Engineer: The target is a RidA family protein from Amycolatopsis: MTAFLTDDPAAADRFGLSGAAIAGGYVFAGGMALDMDTFGRLPGTDTVAAETRVVLDQIRDVVEGASGAPSGVLKATCYVSAAEHIPEMLAAFDEYFAGGPLPIRSVAVVGIAGACRVEIDVIATAGAN

The starting Fv, numbered sequentially along each chain: VH: QVQLQQSGADLVRPGASVKLSCTASGFYIPNIYLHWVKQRPEQGLEWIGRILLLKGNAKYAPKFQDKATLTADTSSNTAYLQLSSLTSEDTAVYYCGRIMYNPSWGQGTTLTVSS VL: DIVMTQSQKLMSTSVGDRVSITCKASQIVKNYLAWYQQKPGQSPKPLIYLASFRRTGVPDRFTGSGSGTDFTLTINNVQSDDLADYFCLQTGSEPYTFGAGTKLELK

Backbone model:
Amino acid sequence: MTAFLTDDPAAADRFGLSGAAIAGGYVFAGGMALDMDTFGRLPGTDTVAAETRVVLDQIRDVVEGASGAPSGVLKATCYVSAAEHIPEMLAAFDEYFAGGPLPIRSVAVVGIAGACRVEIDVIATAGAN
Amino acid sequence: QVQLQQSGADLVRPGASVKLSCTASGFYIPNIYLHWVKQRPEQGLEWIGRILLLKGNAKYAPKFQDKATLTADTSSNTAYLQLSSLTSEDTAVYYCGRIMYNPSWGQGTTLTVSS
Amino acid sequence: DIVMTQSQKLMSTSVGDRVSITCKASQIVKNYLAWYQQKPGQSPKPLIYLASFRRTGVPDRFTGSGSGTDFTLTINNVQSDDLADYFCLQTGSEPYTFGAGTKLELK
């Protein structure tokens, strides 16, 4: 089964994208702490660590909805806007996944939309749908 | 999974106002919408509106635009539904819920408006 | 407002039967359609989202199908525990709207 998910269908149509996809037993999801109104960062993202937790919380919500479990992330592709953000982002990431299986992870330094410093894409397991 | 705990049953007089609460727990998701739904036995379920918990911006069904006010307190992960100028038509069970990504519903709050 | 029509208010069935409950939208809602189960005194229980995806823990005898405007909830091998009210909900356009419900009862 293939499906595309959004929390706001009107916004998805306006911006031409979905929040996540489910196919072949997997969930494909991403997150960034982007305020779509201002094109700045969402509140509570003063530090790279705080921004990382917001991004991971967005992803966890979708993955838990599809998998029925708190963790199902297999692979994370992490983007940072500058190399100096890497240690702080990785520390928050490691804390977030502490005590559970660690996903495959890669990190790249790239330009990121708006005032965001962190964007993360994941592949996760889906539930029995 | 996010759990939603709603305030207890309430009995109020016509003309008064009431404020119902819905507290989210489990983990914090700043960009979630909480939805409010009214249910009466013979009228079925009616969507009142939604609020983005983080920013407190709300949208309403036109029928409820002058009856309901949605607010949020992000420090406590709590959404509020305020109903004004209560009449017997406001007697109902009110649910808060998440609908889209990871749906869950609170236990409901029974509101009785009686003389 | 998009009107969600469940043409059958009441359906009588027997344990072991296959039942199909329909829901029709007055406008296209793509796959933004959910099915809920509700028993007396309980909050609505999500069964199906995005027209065909079962929520975790829902038995696979419940299946959802359809897209656009015509949707069906099928219950195979009906159990006594499945006797409840069933509602559709469209989330393709605000205000979100529910069907009036279909009550499933034993013959």
């Amino acid at each position: 089964m293939t499906a595309f998910l959004t929390d706001d269908p009107a916004a998805a149509d306006r911006f031409g994208l979905s929040g996540a996809a489910i196919a072949g037993g997997y969930v494909f999801a991403g997150g960034m702490a982007l305020d779509m109104d201002t094109f700045g960062r969402l509140p509570g993202t003063d530090t790279v660590a705080a921004e990382t937790r917001v991004v991971l919380d967005q992803i966890r919500d979708v993955v838990e909805g599809a998998s029925g479990a708190p963790s199902g992330v297999l692979k994370a592709t992490c983007y940072v806007s500058a190399a100096e953000h890497i240690p702080e982002m990785l520390a928050a990431f490691d804390e977030y996944f502490a005590g559970g299986p660690l996903p495959i992870r890669s990190v790249a330094v790239v330009g990121i939309a708006g005032a965001c410093r962190v964007e993360i894409d994941v592949i996760a397991t889906a539930g029995a749908n | 999974q996010v759990q939603l705990q709603q305030s207890g049953a309430d009995l109020v007089r016509p003309g008064a106002s009431v404020k119902l609460s819905c507290t989210a727990s489990g983990f914090y998701i700043p960009n979630i919408y909480l939805h409010w739904v009214k249910q009466r036995p013979e009228q079925g379920l009616e969507w009142i509106g939604r609020i983005l918990l983080l920013k407190g911006n709300a949208k309403y069904a036109p029928k409820f635009q002058d009856k309901a006010t949605l607010t949020a307190d992000t420090s406590s992960n709590t959404a509020y539904l305020q109903l004004s100028s209560l009449t017997s038509e406001d007697t109902a069970v009110y649910y808060c819920g998440r609908i889209m990504y990871n749906p869950s519903w609170g236990q409901g709050t029974t509101l009785t408006v009686s003389s | 407002d998009i009107v969600m029509t469940q043409s059958q208010k009441l359906m009588s069935t027997s344990v072991g039967d296959r039942v199909s409950i329909t829901c029709k939208a007055s406008q296209i809602v793509k796959n933004y359609l959910a099915w809920y189960q509700q028993k007396p005194g309980q909050s609505p229980k999500p069964l199906i989202y995005l027209a065909s995806f079962r929520r975790t823990g829902v038995p696979d005898r419940f299946t959802g199908s359809g897209s656009g405007t015509d949707f069906t909830l099928t219950i195979n091998n009906v159990q006594s525990d499945d006797l409840a009210d069933y509602f559709c909900l469209q989330t393709g356009s605000e205000p979100y709207t529910f069907g009036a419900g279909t009550k499933l009862e034993l013959k």

All structures here are models, so every effect on binding is computed rather than measured.

What happens with VH N102→T in CDR-H3 and VL F53→H in CDR-L2?

Analyst: Computed binding goes down sharply. VH N102 rests against target G65, and VL F53 covers target M1, T2, A3, I22 and N129. The variant has no reliable pose. Histidine may be too polar for that partly greasy patch, but either mutation could be responsible.

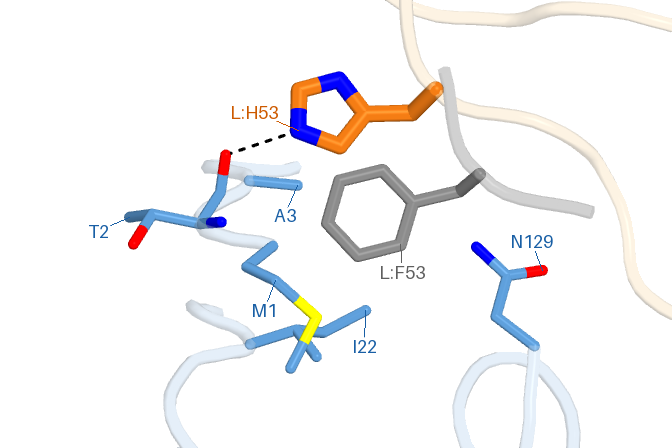
VL F53→H beside target M1, T2, A3, I22 and N129, with the old side chain gray, the new one orange and target residues blue. In every panel, a dashed line is a polar contact in that particular model; only those that persist from model to model count as bonds in the text.

Engineer: How about VH P30→K and Y33→N, both in CDR-H1?

Analyst: The calculation is essentially indifferent. Position 30 loses its packing against target V54, while the shorter asparagine at 33 hydrogen-bonds to target D7 instead of D8. One polar contact may substitute for the other.

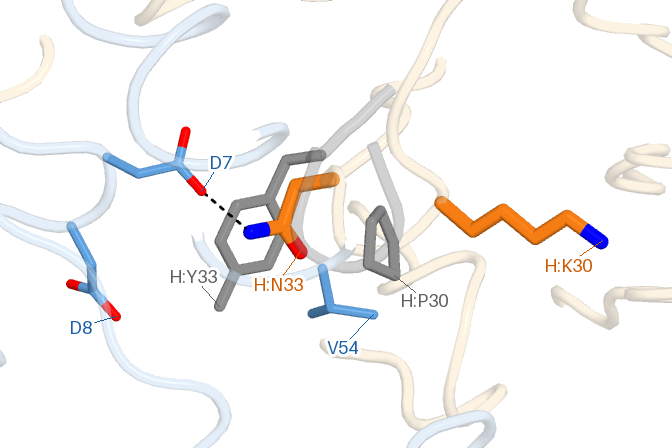
VH Y33→N and P30→K with target D7, D8 and V54.

Engineer: And VH K55→T in CDR-H2 with VH N102→R?

Analyst: That pair is strongly disfavored by the calculation, and its placement is uncertain. Threonine cannot reproduce the lysine's salt bridges to target D35 and D37, and arginine may crowd the helix at target G65.

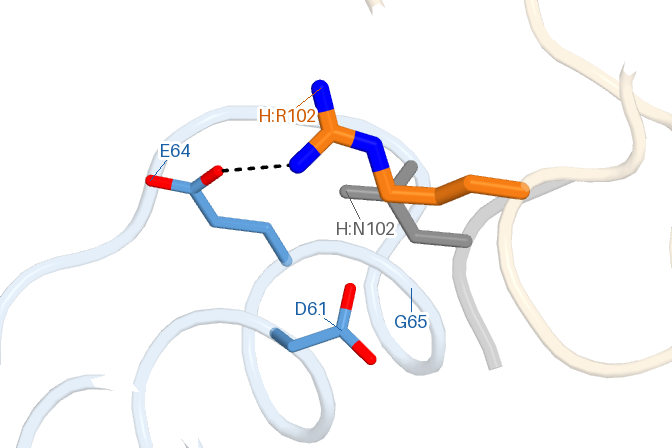
VH N102→R near target D61, E64 and G65.

Engineer: What about VH N102→L with VL S52→W in CDR-L2?

Analyst: Computed binding goes down, again without a dependable pose. Leucine removes the polar amide beside target G65, and tryptophan adds bulk where serine only grazes target M1. Their effects cannot be separated.

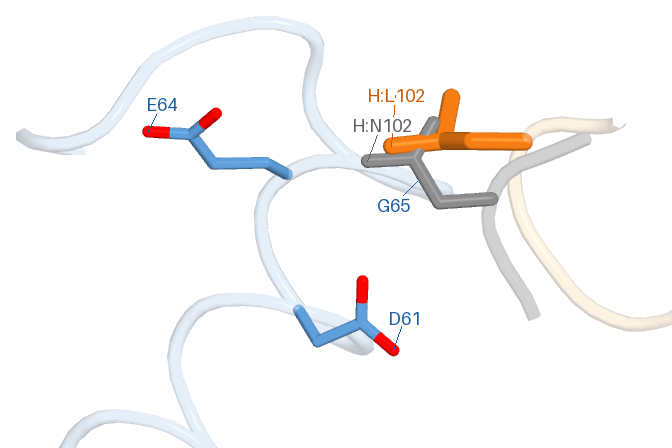
VH N102→L near target D61, E64 and G65.

Engineer: Suppose we take VH R50→H in CDR-H2 and VL R54→A in CDR-L2?

Analyst: Predicted binding holds roughly level. VH 50 loses a faint contact with target D8, and the backbone hydrogen bond from VL 54 to target N129 fades to a light touch. VL Y32 also leaves target P9. These contacts seem dispensable here.

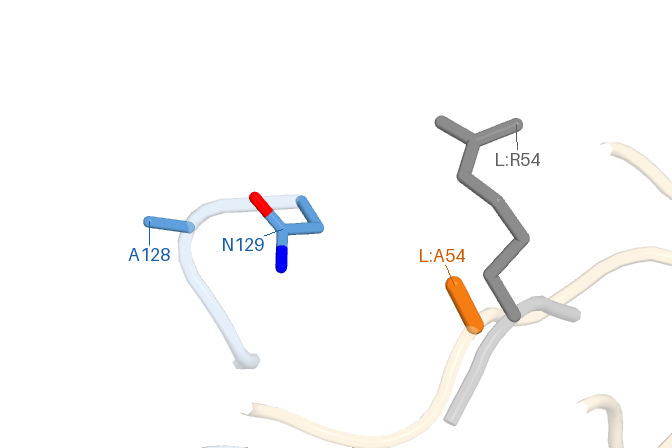
VL R54→A beside target A128 and N129.

Engineer: What do VH F27→N in CDR-H1 and VH R98→S in CDR-H3 do?

Analyst: They send computed binding far down. The phenylalanine lies against target R60 and D61, and the arginine forms a salt bridge with D61. No trustworthy pose emerges, perhaps because both holds on that helix go at once.

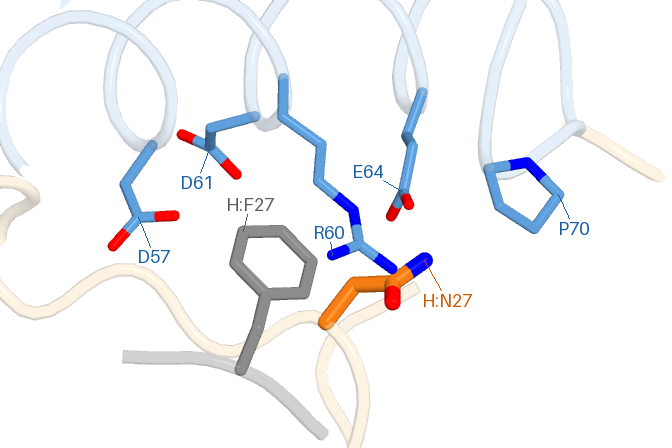
VH F27→N, laid onto the earlier design's pose, with target D57, R60, D61, E64 and P70.

Engineer: And VH F27→Y with VH N102→R?

Analyst: The calculation heavily disfavors this variant and cannot place it with confidence. Tyrosine keeps the ring that meets target R60 and D61, so suspicion falls on arginine beside target G65. Still, position 102 never changes alone.

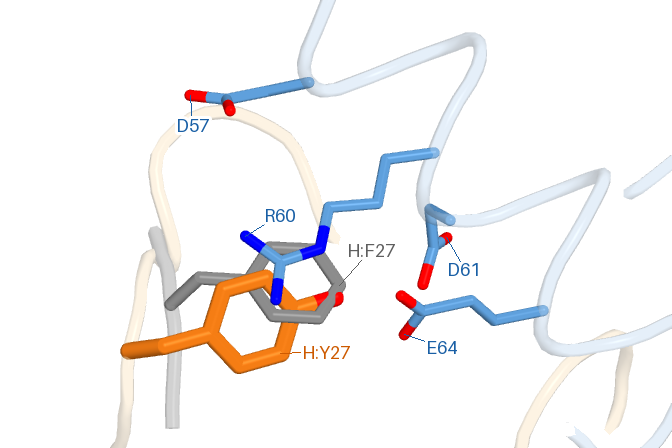
VH F27→Y near target D57, R60, D61 and E64.

Engineer: How do VH I29→S in CDR-H1 and VL K30→R in CDR-L1 fare?

Analyst: Computed binding goes up, making this the running best. Where isoleucine packs against target D61, serine meets D57 and Q58 and makes a backbone hydrogen bond to D61. VH Y28 gains contact with target D57 and R60, hydrogen-bonding to the latter, while VL R30 preserves the salt bridge to target D13.

In exchange, VH F27 loses its packing and VH R98 its salt bridge at target D61, and VH Y101 leaves target V62. A small polar residue may seat the loop better on this charged helix, though the credit belongs to the pair.

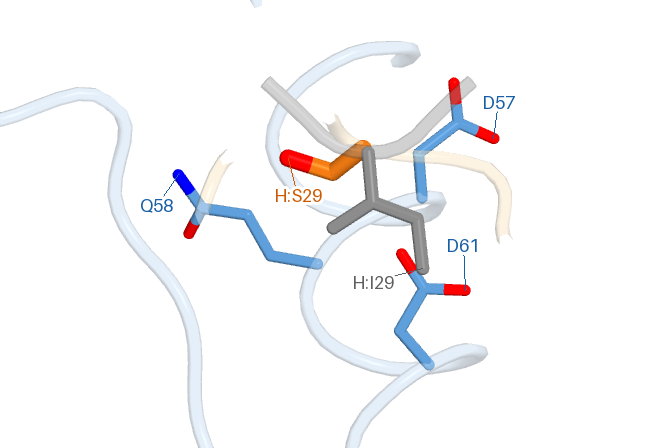
VH I29→S with target D57, Q58 and D61.

Engineer: From there, what about VH Y33→R with VH Y101→S in CDR-H3?

Analyst: A steep drop in computed binding follows. Arginine trades a hydrogen bond to target D8 for a salt bridge, but VH R50 loses its own bridge there. Serine hydrogen-bonds to target T6 and D7, yet gives up the ring's packing across L5, T6, D7 and G65. VH N102 also loses a hydrogen bond to that glycine's backbone. The new polar contacts probably cannot repay the lost surface.

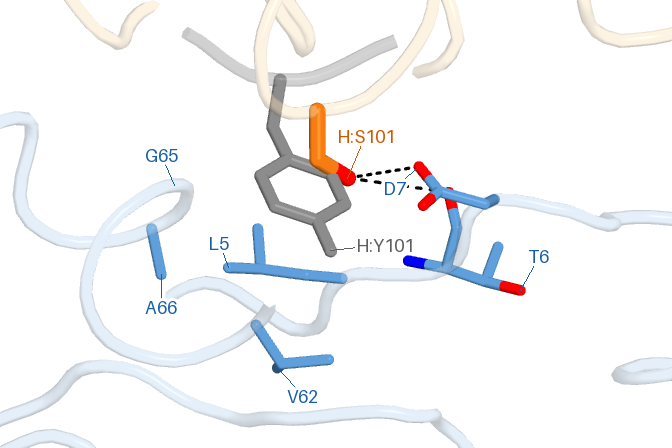
VH Y101→S with target L5, T6, D7, V62, G65 and A66.

Engineer: And VL F53→Y with VL Y96→I in CDR-L3?

Analyst: The calculation disfavors them. Position 53 keeps target I22 but loses M1 and A3, and position 96 no longer brushes target P9. Reduced nonpolar packing may contribute.

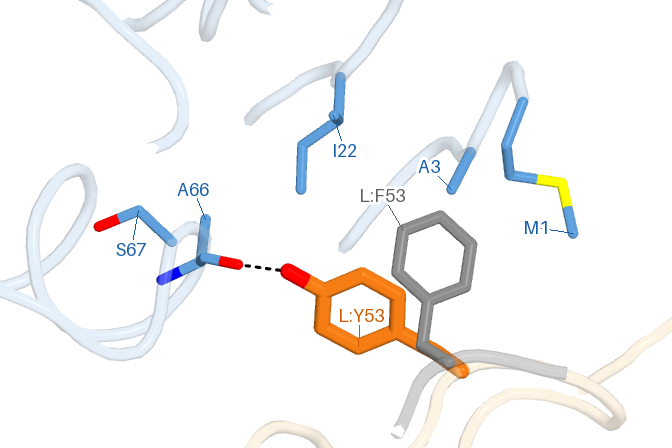
VL F53→Y with target M1, A3, I22, A66 and S67.

Engineer: What comes of VH Y28→K and S29→K in CDR-H1?

Analyst: Computed binding goes down a long way, with no convincing pose. The original pair fits against target D57, Q58, R60 and D61, with both backbones hydrogen-bonded to D61. Lysines might seem suited to those aspartates, but their length and nearness to target R60 may spoil the fit.

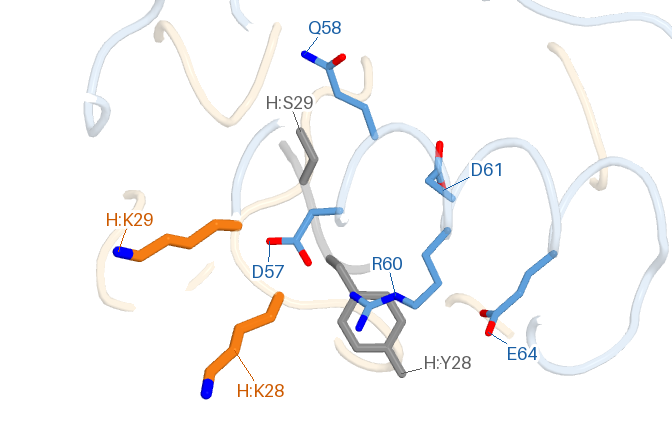
VH Y28→K and S29→K near target D57, Q58, R60, D61 and E64.

Engineer: How about VL F53→R and T56→W in CDR-L2?

Analyst: The prediction hardly moves. Arginine keeps target I22, loses M1 and A3, and hydrogen-bonds to the A66 backbone. Tryptophan turns a glancing contact with target G68 into packing and bonds to the A128 backbone. Gains may offset losses, so phenylalanine is not indispensable at 53.

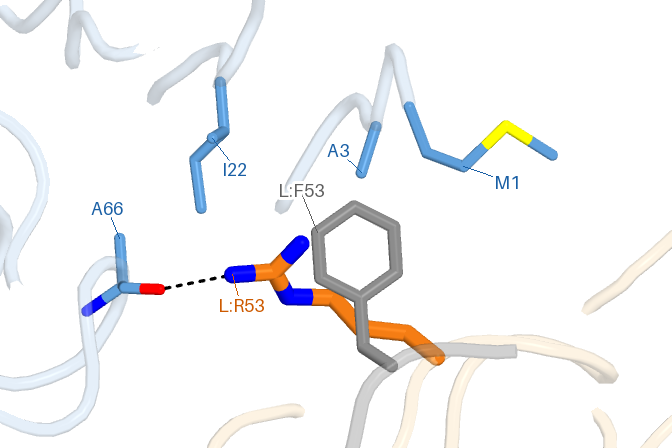
VL F53→R with target M1, A3, I22 and A66.

Engineer: What about VL T91→H and G92→L in CDR-L3?

Analyst: This variant is favored by the calculation and becomes the running best. Both positions only skim target P9 before and after, so their own contacts do not explain it. Elsewhere, VH M100 shifts from target P9 to L5, VH Y101 regains target V62, and VL F53 meets target N129, while VH N102 loses its hydrogen bond to target G65. The effect may be indirect.

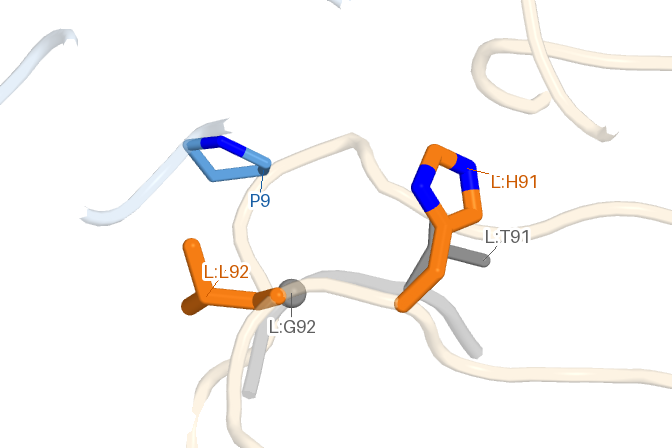
VL T91→H and G92→L beside target P9.

Engineer: Then VH F27→I with VH L54→V in CDR-H2?

Analyst: Up goes computed binding, and both mutations join the running best. Position 27 loses its faint touch on target D61, and 54 moves from target L42 to P43. VH K55 now packs against L42, and VH Y28 adds packing and a hydrogen bond to target E64, although the backbone bonds from VH 28 and 29 to D61 disappear. The smaller side chains may let their neighbors settle better.

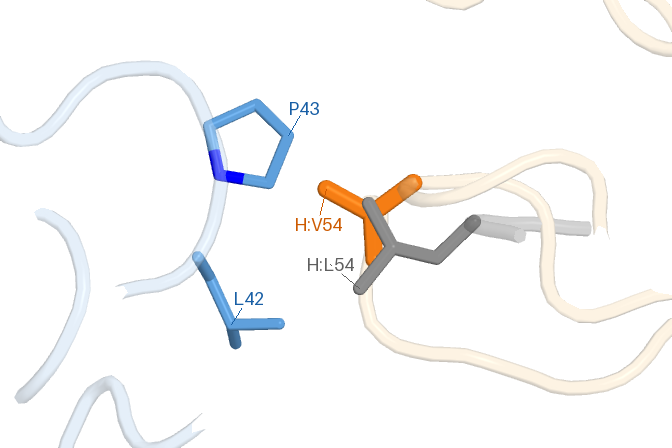
VH L54→V with target L42 and P43.

Engineer: What is the effect of VH K55→N and R98→G?

Analyst: They are disfavored by the calculation. Asparagine hydrogen-bonds to target D35 and D37 but lacks lysine's charge and its packing on L42. Glycine removes the salt bridge to target D61, which is present again in the running best. The CDR-H1 backbone bonds to D61 return, but apparently cannot make up for the lost charge pairing.

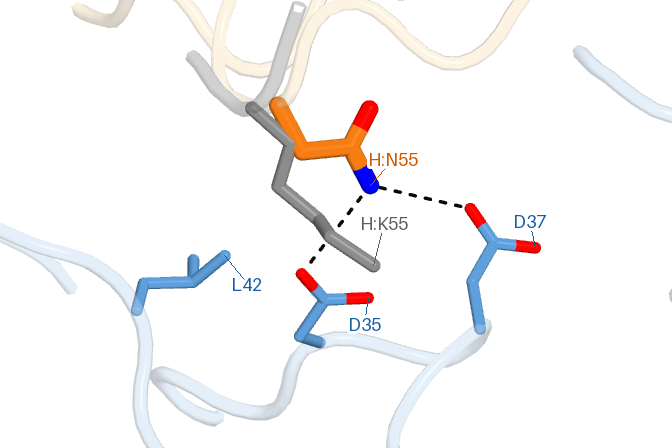
VH K55→N with target D35, D37 and L42.

Engineer: And VH Y101→N with VL L50→F in CDR-L2?

Analyst: Computed binding goes down. Phenylalanine keeps leucine's contact with target L5, but asparagine holds only target D7, where tyrosine also spans L5, T6, V62 and G65. VH M100 slips from target L5 to P9, and VH R98 gains a salt bridge to D7. As with serine at 101, the missing ring is the likeliest cause.

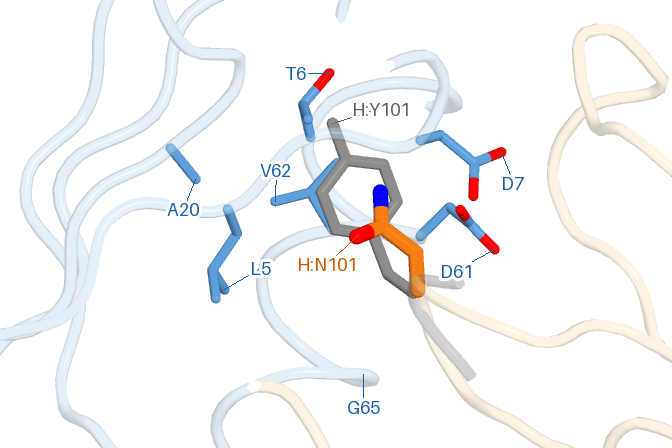
VH Y101→N with target L5, T6, D7, A20, D61, V62 and G65.

Engineer: What about VH Y28→A with VL L92→Y?

Analyst: The calculation puts it about even with the running best. Alanine still touches target R60 and D61, but loses D57, E64 and the tyrosine's hydrogen bonds, and VH S29 leaves target Q58. Meanwhile VL Y92 packs on target P9 and hydrogen-bonds to D13, possibly compensating.

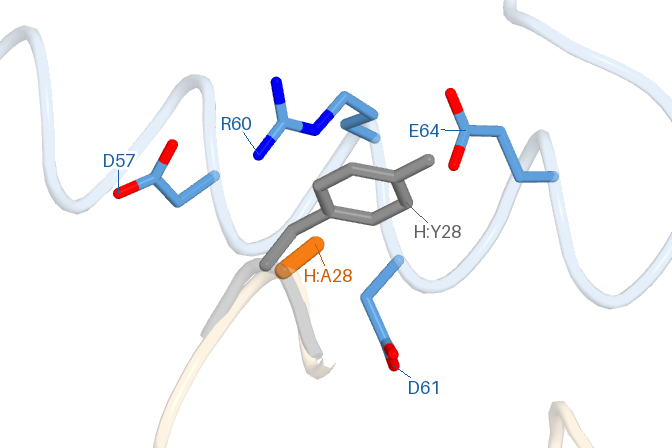
VH Y28→A with target D57, R60, D61 and E64.

Engineer: Which design comes out best overall?

Analyst: The one carrying VH F27→I, I29→S and L54→V with VL K30→R, T91→H and G92→L. It is strongly favored over the start, and its modeled interface is confident: VH: QVQLQQSGADLVRPGASVKLSCTASGIYSPNIYLHWVKQRPEQGLEWIGRILLVKGNAKYAPKFQDKATLTADTSSNTAYLQLSSLTSEDTAVYYCGRIMYNPSWGQGTTLTVSS VL: DIVMTQSQKLMSTSVGDRVSITCKASQIVRNYLAWYQQKPGQSPKPLIYLASFRRTGVPDRFTGSGSGTDFTLTINNVQSDDLADYFCLQHLSEPYTFGAGTKLELK

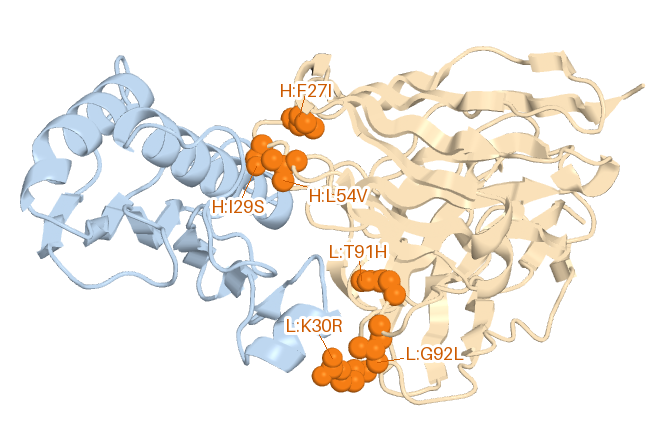
The final complex, target pale blue and binder pale orange, with side chains that differ from the start as orange spheres.

Engineer: So what does this target want from a binder?

Analyst: The predictions favor broad packing across target L5 to D7 and the nearby helix, supplied by an aromatic ring at VH 101, with nonpolar VH M100 and VL L50 also on L5. They favor positive side chains facing the acids: VH K55 at target D35 and D37, VH R98 at D61, and VL R30 at D13. VH Y33 offers target D8 a hydrogen bond, while VH Y28 and a small S29 fit the helix from target D57 to E64. Compact nonpolar residues suit VH 27 and 54, and VL H91 with L92 is favored for unclear reasons.

Since every mutation comes paired, the cautions are inferences. The predictions argue against shrinking VH Y101, replacing VH N102 beside target G65, neutralizing VH K55 and R98, or putting lysines at both VH 28 and 29. Positive charge appears useful on this acidic surface only where the shape also fits.